# Substitutions in a nanobody directed at Peptidase M15

The target, Peptidase M15: MSFSPQEFACKCGKCGKGFAEMQPTLLSKLNQARQLAGVPFVITSAYRCEEHNRRVGGTPNSAHLRGYAVDIKIQNSMVAMSMLKAFISAGFNRIGYNSRTKFFHVDCDPSLPQNTFFDY

The starting nanobody: EVQLLESGGGLVQPGGSLRLSCAASGFTFTEYTDYWVRQAPGKGPEWVSTIYWKNGLIYYADSVKGRFTISRDNSKNTLYLQMNSLRAEDTAVYYCAKVYRKGGRLKSTYRGQGTLVTVSS

This is the structural model for those sequences.
Amino acid sequence: MSFSPQEFACKCGKCGKGFAEMQPTLLSKLNQARQLAGVPFVITSAYRCEEHNRRVGGTPNSAHLRGYAVDIKIQNSMVAMSMLKAFISAGFNRIGYNSRTKFFHVDCDPSLPQNTFFDY
Amino acid sequence: EVQLLESGGGLVQPGGSLRLSCAASGFTFTEYTDYWVRQAPGKGPEWVSTIYWKNGLIYYADSVKGRFTISRDNSKNTLYLQMNSLRAEDTAVYYCAKVYRKGGRLKSTYRGQGTLVTVSS
Repeated sequence: MSFSPQEFACKCGKCGKGFAEMQPTLLSKLNQARQLAGVPFVITSAYRCEEHNRRVGGTPNSAHLRGYAVDIKIQNSMVAMSMLKAFISAGFNRIGYNSRTKFFHVDCDPSLPQNTFFDY
Repeated sequence: EVQLLESGGGLVQPGGSLRLSCAASGFTFTEYTDYWVRQAPGKGPEWVSTIYWKNGLIYYADSVKGRFTISRDNSKNTLYLQMNSLRAEDTAVYYCAKVYRKGGRLKSTYRGQGTLVTVSS
């Protein structure tokens, strides 16, 4: 695995949850996507506990609560294209884009609507 | 009723060793990822080590790699953390945790109340 377990820690700084709560299927797809993209992935959010999810404005049914999602910083538009191609090739079918704060959300949560590209 | 109880903490000199235990009861499932997390005074929680449920692989934080060993005795339903070559920065309350999954999907995380380890000369 090309990621450090600490990269998945909940950003609340209080709950101690993170890597162990991540889904194996998410970790596998994410590792594949990083290799395919050939660029650094800067994870800005991964596992979120309920308190943290509410504090950052996440929905009650967020994939982050179940360890199925990561948010990844976008450095520029060329990197964004490389990342997007890699996410699709790795089998992510839920992809969000935030053009204002420059990140992708990707998840593989089977409990959410599939085959979706969304903006913030 | 699901319970996790840590034990084995205490005061130890630098370079010493301790073995922490985590006795689990009330669990009826086998799809658990076991982990240890610690919290030093005035600091946020720090992940220490995990036994991953699916493949049984073991992971350590860089800060403890080579000094700490996680293990499990399924016959006793007990998780262990052997801590060798202890340093002052290892001083913390140590918590064990179990991540329950059903069909591979995260359902809940259970955490014990912690055991204090103090490393001081």

The site centres on a helical stretch of the target, Phe19, Ala20 and Glu21, beside a loop spanning Gly13 to Lys17. The nanobody meets it with its three complementarity-determining regions (CDRs) and part of its framework. Numbering is sequential along each chain and follows no antibody scheme.

All structures and binding effects here are predicted by computation, not measured. Each variant is ranked against the template, the best design up to that point.

## Arg105Ser

Introducing Arg105Ser into CDR3 gives an improvement in predicted binding. Both side chains only graze target Gln23, and the backbone of binder Trp47 loses a hydrogen bond to target Gln6, so the contacts do not explain the gain. This variant becomes the template.

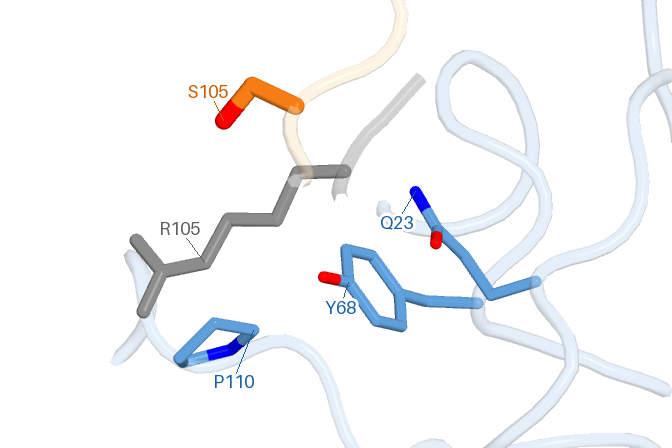
Arg105Ser, with the old side chain gray, the new one orange, and target Gln23, Tyr68 and Pro110 blue. Only one of the repeated predictions is pictured each time, with dashes for its possible hydrogen bonds; only those that persist from model to model count as bonds in the text.

## Tyr59Trp

Carrying Tyr59Trp in CDR2, the nanobody is predicted to bind far more weakly than the template. The tyrosine rests against target Met1 and Phe19, whereas the variant cannot be placed reliably. The larger indole may not fit there, and tyrosine stays.

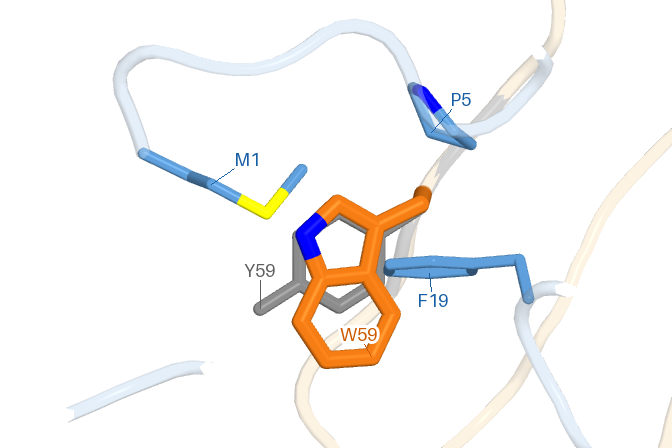
Tyr59Trp laid onto the template's pose, with target Met1, Pro5 and Phe19.

## Tyr59Val

For Tyr59Val, the direction of predicted binding is steeply downward. No dependable model of the complex emerges, and the template stands. Valine is probably too short to reach target Met1 and Phe19, which together with the tryptophan result suggests a need for tyrosine's size and shape.

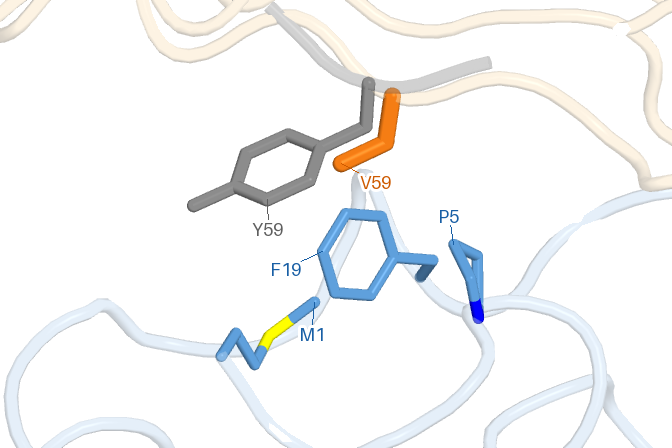
Tyr59Val beside target Met1, Pro5 and Phe19.

## Tyr52Trp and Tyr100Glu

Tyr52Trp in CDR2 and Tyr100Glu in CDR3 together strengthen predicted binding. Binder Tyr52 lies against target Phe19 and Pro24 and hydrogen-bonds to the Phe19 backbone. Tryptophan gives up that bond but extends the packing to target Ala20 and Leu27. Binder position 100 makes no lasting contact in either form.

Elsewhere, binder Arg101 gains a hydrogen bond to the target's Ala20 backbone, while the binder's Gly104 backbone loses its bond to target Gln23. Wider nonpolar coverage is a plausible cause of the gain, but neither substitution is tested alone. Both enter the template.

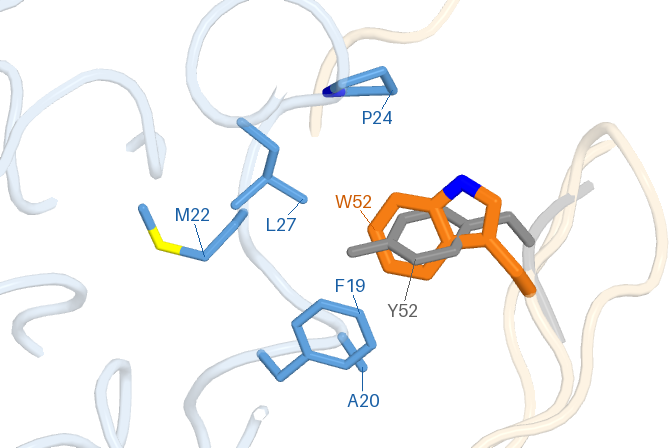
Tyr52Trp with target Phe19, Ala20, Met22, Pro24 and Leu27.

## Val99Ser

For this binder, Val99Ser greatly hinders predicted binding. The CDR3 valine sits against target Ala20 and Glu21, and with serine the binding mode becomes uncertain. A small polar side chain presumably cannot replace that packing, so valine is kept.

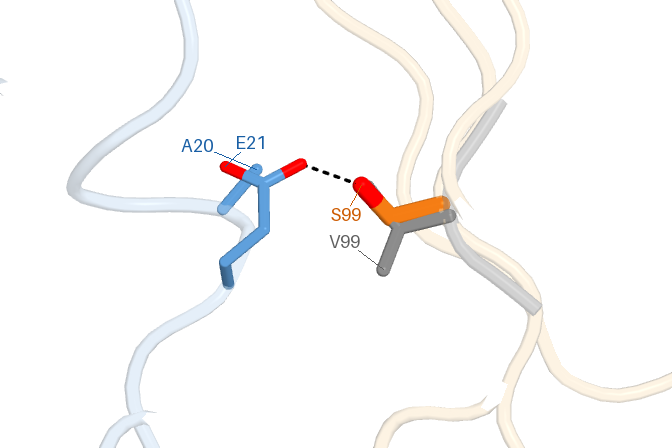
Val99Ser near target Ala20 and Glu21.

## Thr33Val

The binder is altered by Thr33Val in CDR1, and its modelled grip loosens sharply. Threonine touches target Ala20, but the variant has no well-defined placement. Because the side chains are similar in shape, the hydroxyl may matter, although the contacts do not show how. Threonine remains.

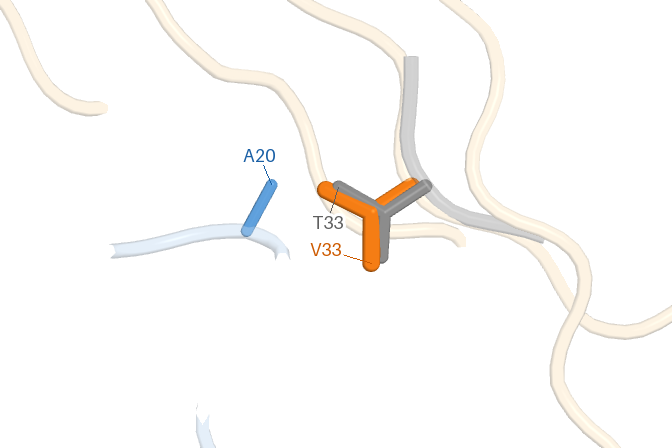
Thr33Val next to target Ala20.

## Trp53Gly

Introducing Trp53Gly into CDR2 brings better predicted binding. Tryptophan only brushes target Pro24, glycine makes no persistent contact, and binder Val99 loses touch with target Glu21. The contacts offer no explanation, though removing bulk might help neighbouring Trp52 settle. The substitution is carried forward.

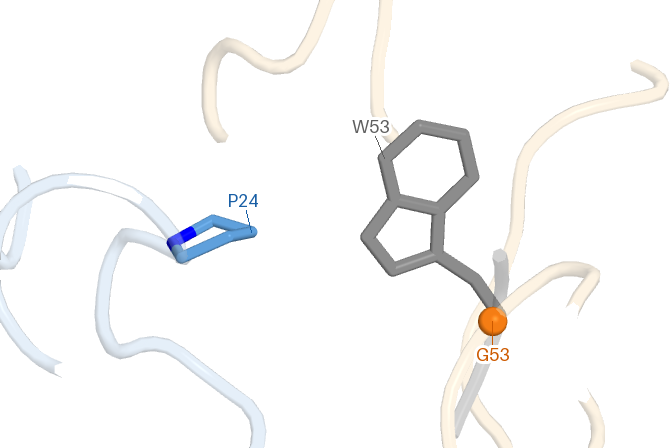
Trp53Gly with target Pro24.

## Thr109Asp

With Thr109Asp in CDR3, the nanobody is expected to be a much weaker binder than the template. Threonine lies against target Lys17 and Glu21 and hydrogen-bonds to the latter. The variant yields no trustworthy complex, perhaps because aspartate replaces a hydrogen-bond donor with a charge that repels the glutamate. It is set aside.

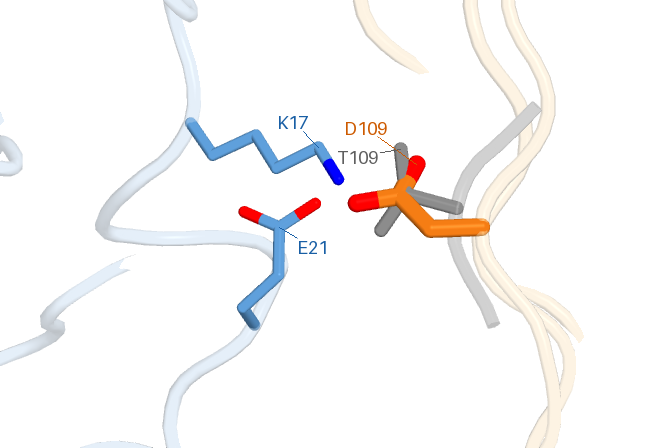
Thr109Asp beside target Lys17 and Glu21.

## Tyr35Leu

Under Tyr35Leu, computed binding moves far downward. This CDR1 tyrosine contacts target Ala20 and Glu21 and also hydrogen-bonds to that glutamate. Leucine lacks both ring and hydroxyl, which may be why the variant finds no clear orientation. The template is unchanged.

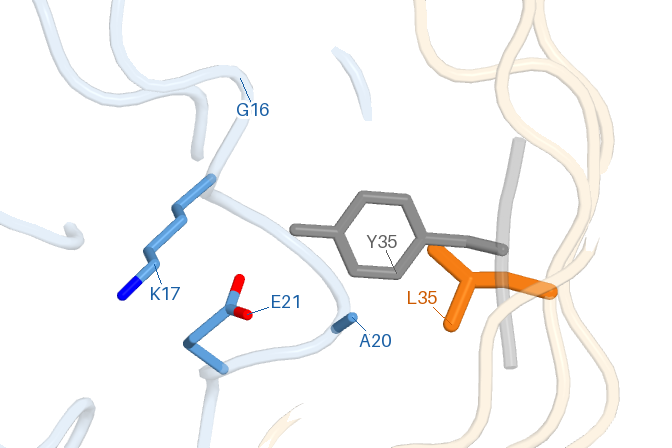
Tyr35Leu with target Gly16, Lys17, Ala20 and Glu21.

## Val99Arg

Val99Arg in the binder severely weakens predicted binding. Valine rests on target Ala20, while arginine leaves the complex unresolved despite the nearby negative charge of target Glu21. As with serine, the likely cause is the loss of a compact nonpolar fit. Valine is retained.

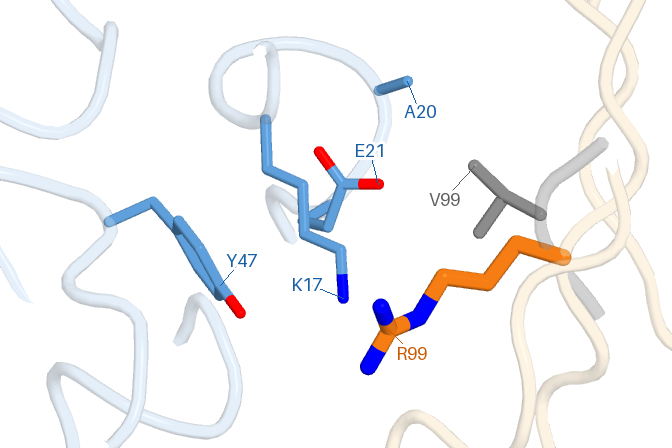
Val99Arg with target Lys17, Ala20, Glu21 and Tyr47.

## Arg101Tyr

In this nanobody, Arg101Tyr strongly hinders modelled binding. The CDR3 arginine hydrogen-bonds to target Gln23 and to the backbone of target Ala20 and Met22. Tyrosine keeps only the Ala20 bond, suggesting that a hydroxyl cannot stand in for the spread of donors on a guanidinium group. Arginine stays.

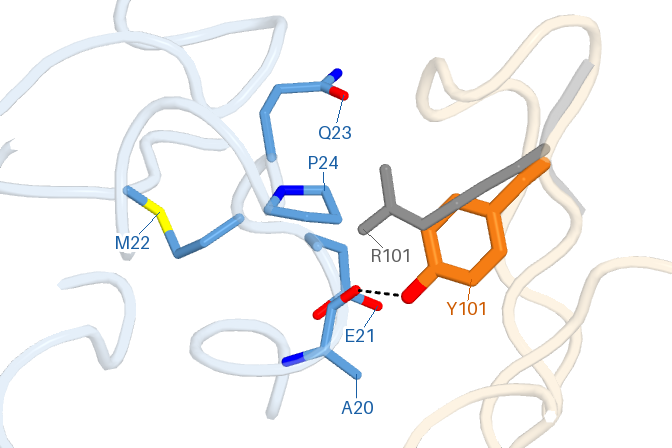
Arg101Tyr alongside target residues Ala20 to Pro24.

## Val99Ile and Ser105Asn

CDR3 is altered by Val99Ile and Ser105Asn, and the binder's predicted hold becomes much looser. Isoleucine reaches target Glu21 as well as Ala20. Asparagine hydrogen-bonds to target Tyr68, where serine only skims that residue and Gln23. Binder Trp47 and Trp52 gain packing against target Phe19 and Met22, respectively, and the binder's Gly104 backbone bonds to target Gln23.

However, binder Thr33, Pro45 and Tyr59 lose their respective contacts with target Ala20, Gly13 and Pro5. The interface may have shifted unfavourably, although neither substitution can be singled out. New contacts alone do not ensure a better prediction, and the template stands.

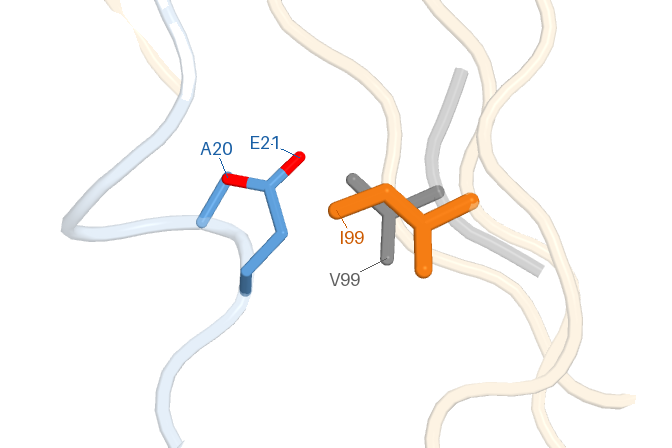
Val99Ile near target Ala20 and Glu21.

## Tyr35Asn and Arg101Met

Introducing Tyr35Asn with Arg101Met produces a large decline in predicted binding. The variant has no reliable bound arrangement. Asparagine may fall short of target Glu21, and methionine cannot reproduce arginine's hydrogen bonds to target Ala20, Met22 and Gln23. Their effects cannot be separated, and neither is kept.

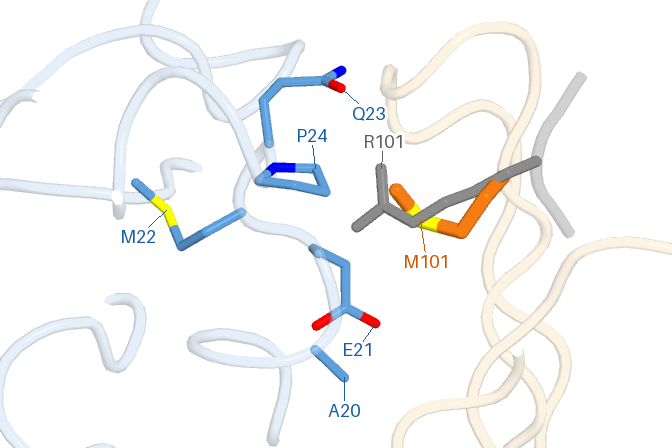
Arg101Met laid onto the template's pose, with target residues Ala20 to Pro24.

## Leu106Arg

Carrying Leu106Arg in CDR3, the binder is predicted to be far weaker than the template. Leucine nestles against target Glu21 and Arg66, whereas the variant's position is uncertain. Lost nonpolar packing or repulsion from Arg66 could be responsible. Leucine remains.

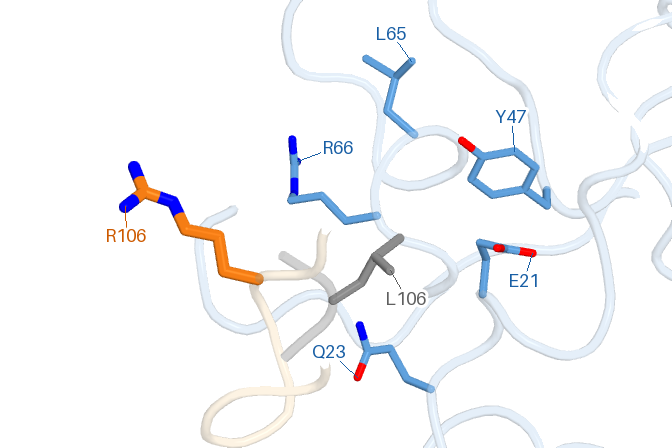
Leu106Arg with target Glu21, Gln23, Tyr47, Leu65 and Arg66.

## Tyr59Thr and Thr109Arg

For Tyr59Thr with Thr109Arg, predicted binding turns sharply downward. In the template, Tyr59 covers target Met1, Pro5 and Phe19, and Thr109 engages target Lys17 and Glu21. No convincing complex is obtained for the variant. Threonine may be too small for the first patch and arginine too long for the second, but their contributions are not isolated. Neither is adopted.

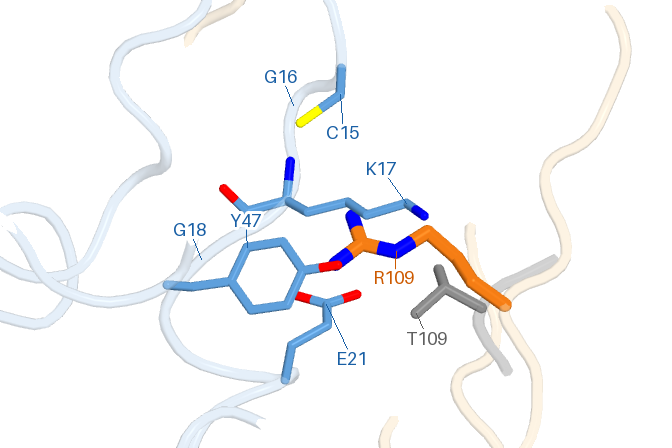
Thr109Arg laid onto the template's pose, with nearby target residues including Lys17, Glu21 and Tyr47.

## The resulting design

The best design combines Tyr52Trp, Trp53Gly, Tyr100Glu and Arg105Ser. It is predicted to bind far better than the starting nanobody, and its interface is modelled with confidence.

Its sequence: EVQLLESGGGLVQPGGSLRLSCAASGFTFTEYTDYWVRQAPGKGPEWVSTIWGKNGLIYYADSVKGRFTISRDNSKNTLYLQMNSLRAEDTAVYYCAKVERKGGSLKSTYRGQGTLVTVSS

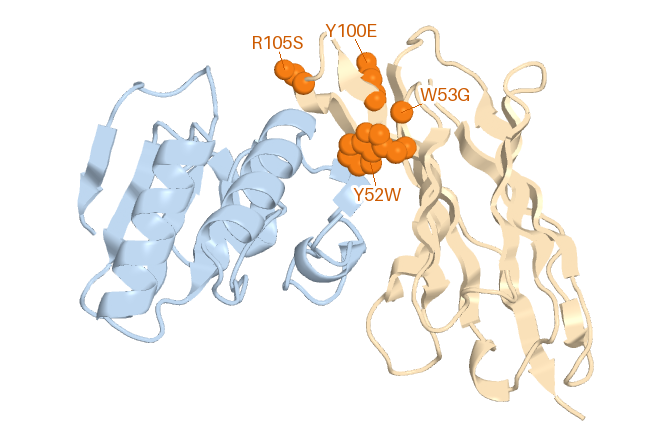
The final complex, with the target pale blue, the binder pale orange and side chains that differ from the start as orange spheres.

## What the target asks of a binder

The predictions favour aromatic cover around target Phe19, from tyrosine at binder position 59 and tryptophan at 52, the latter assessed only alongside Glu100. Against target Ala20 they favour the binder's compact Thr33 and Val99. Target Glu21 is best served by neutral hydrogen-bond donors, binder Tyr35 and Thr109, with nonpolar Leu106 alongside, while binder Arg101 bonds to the adjacent target backbone. Binder Pro45, Trp47 and Thr50 add packing but are not varied.

Small residues are favoured at the binder's peripheral positions 53 and 105. The predictions argue against resizing its Tyr59 or Val99, removing the hydroxyl at 33 or 35, replacing Arg101, or placing charge at 99, 106 or 109.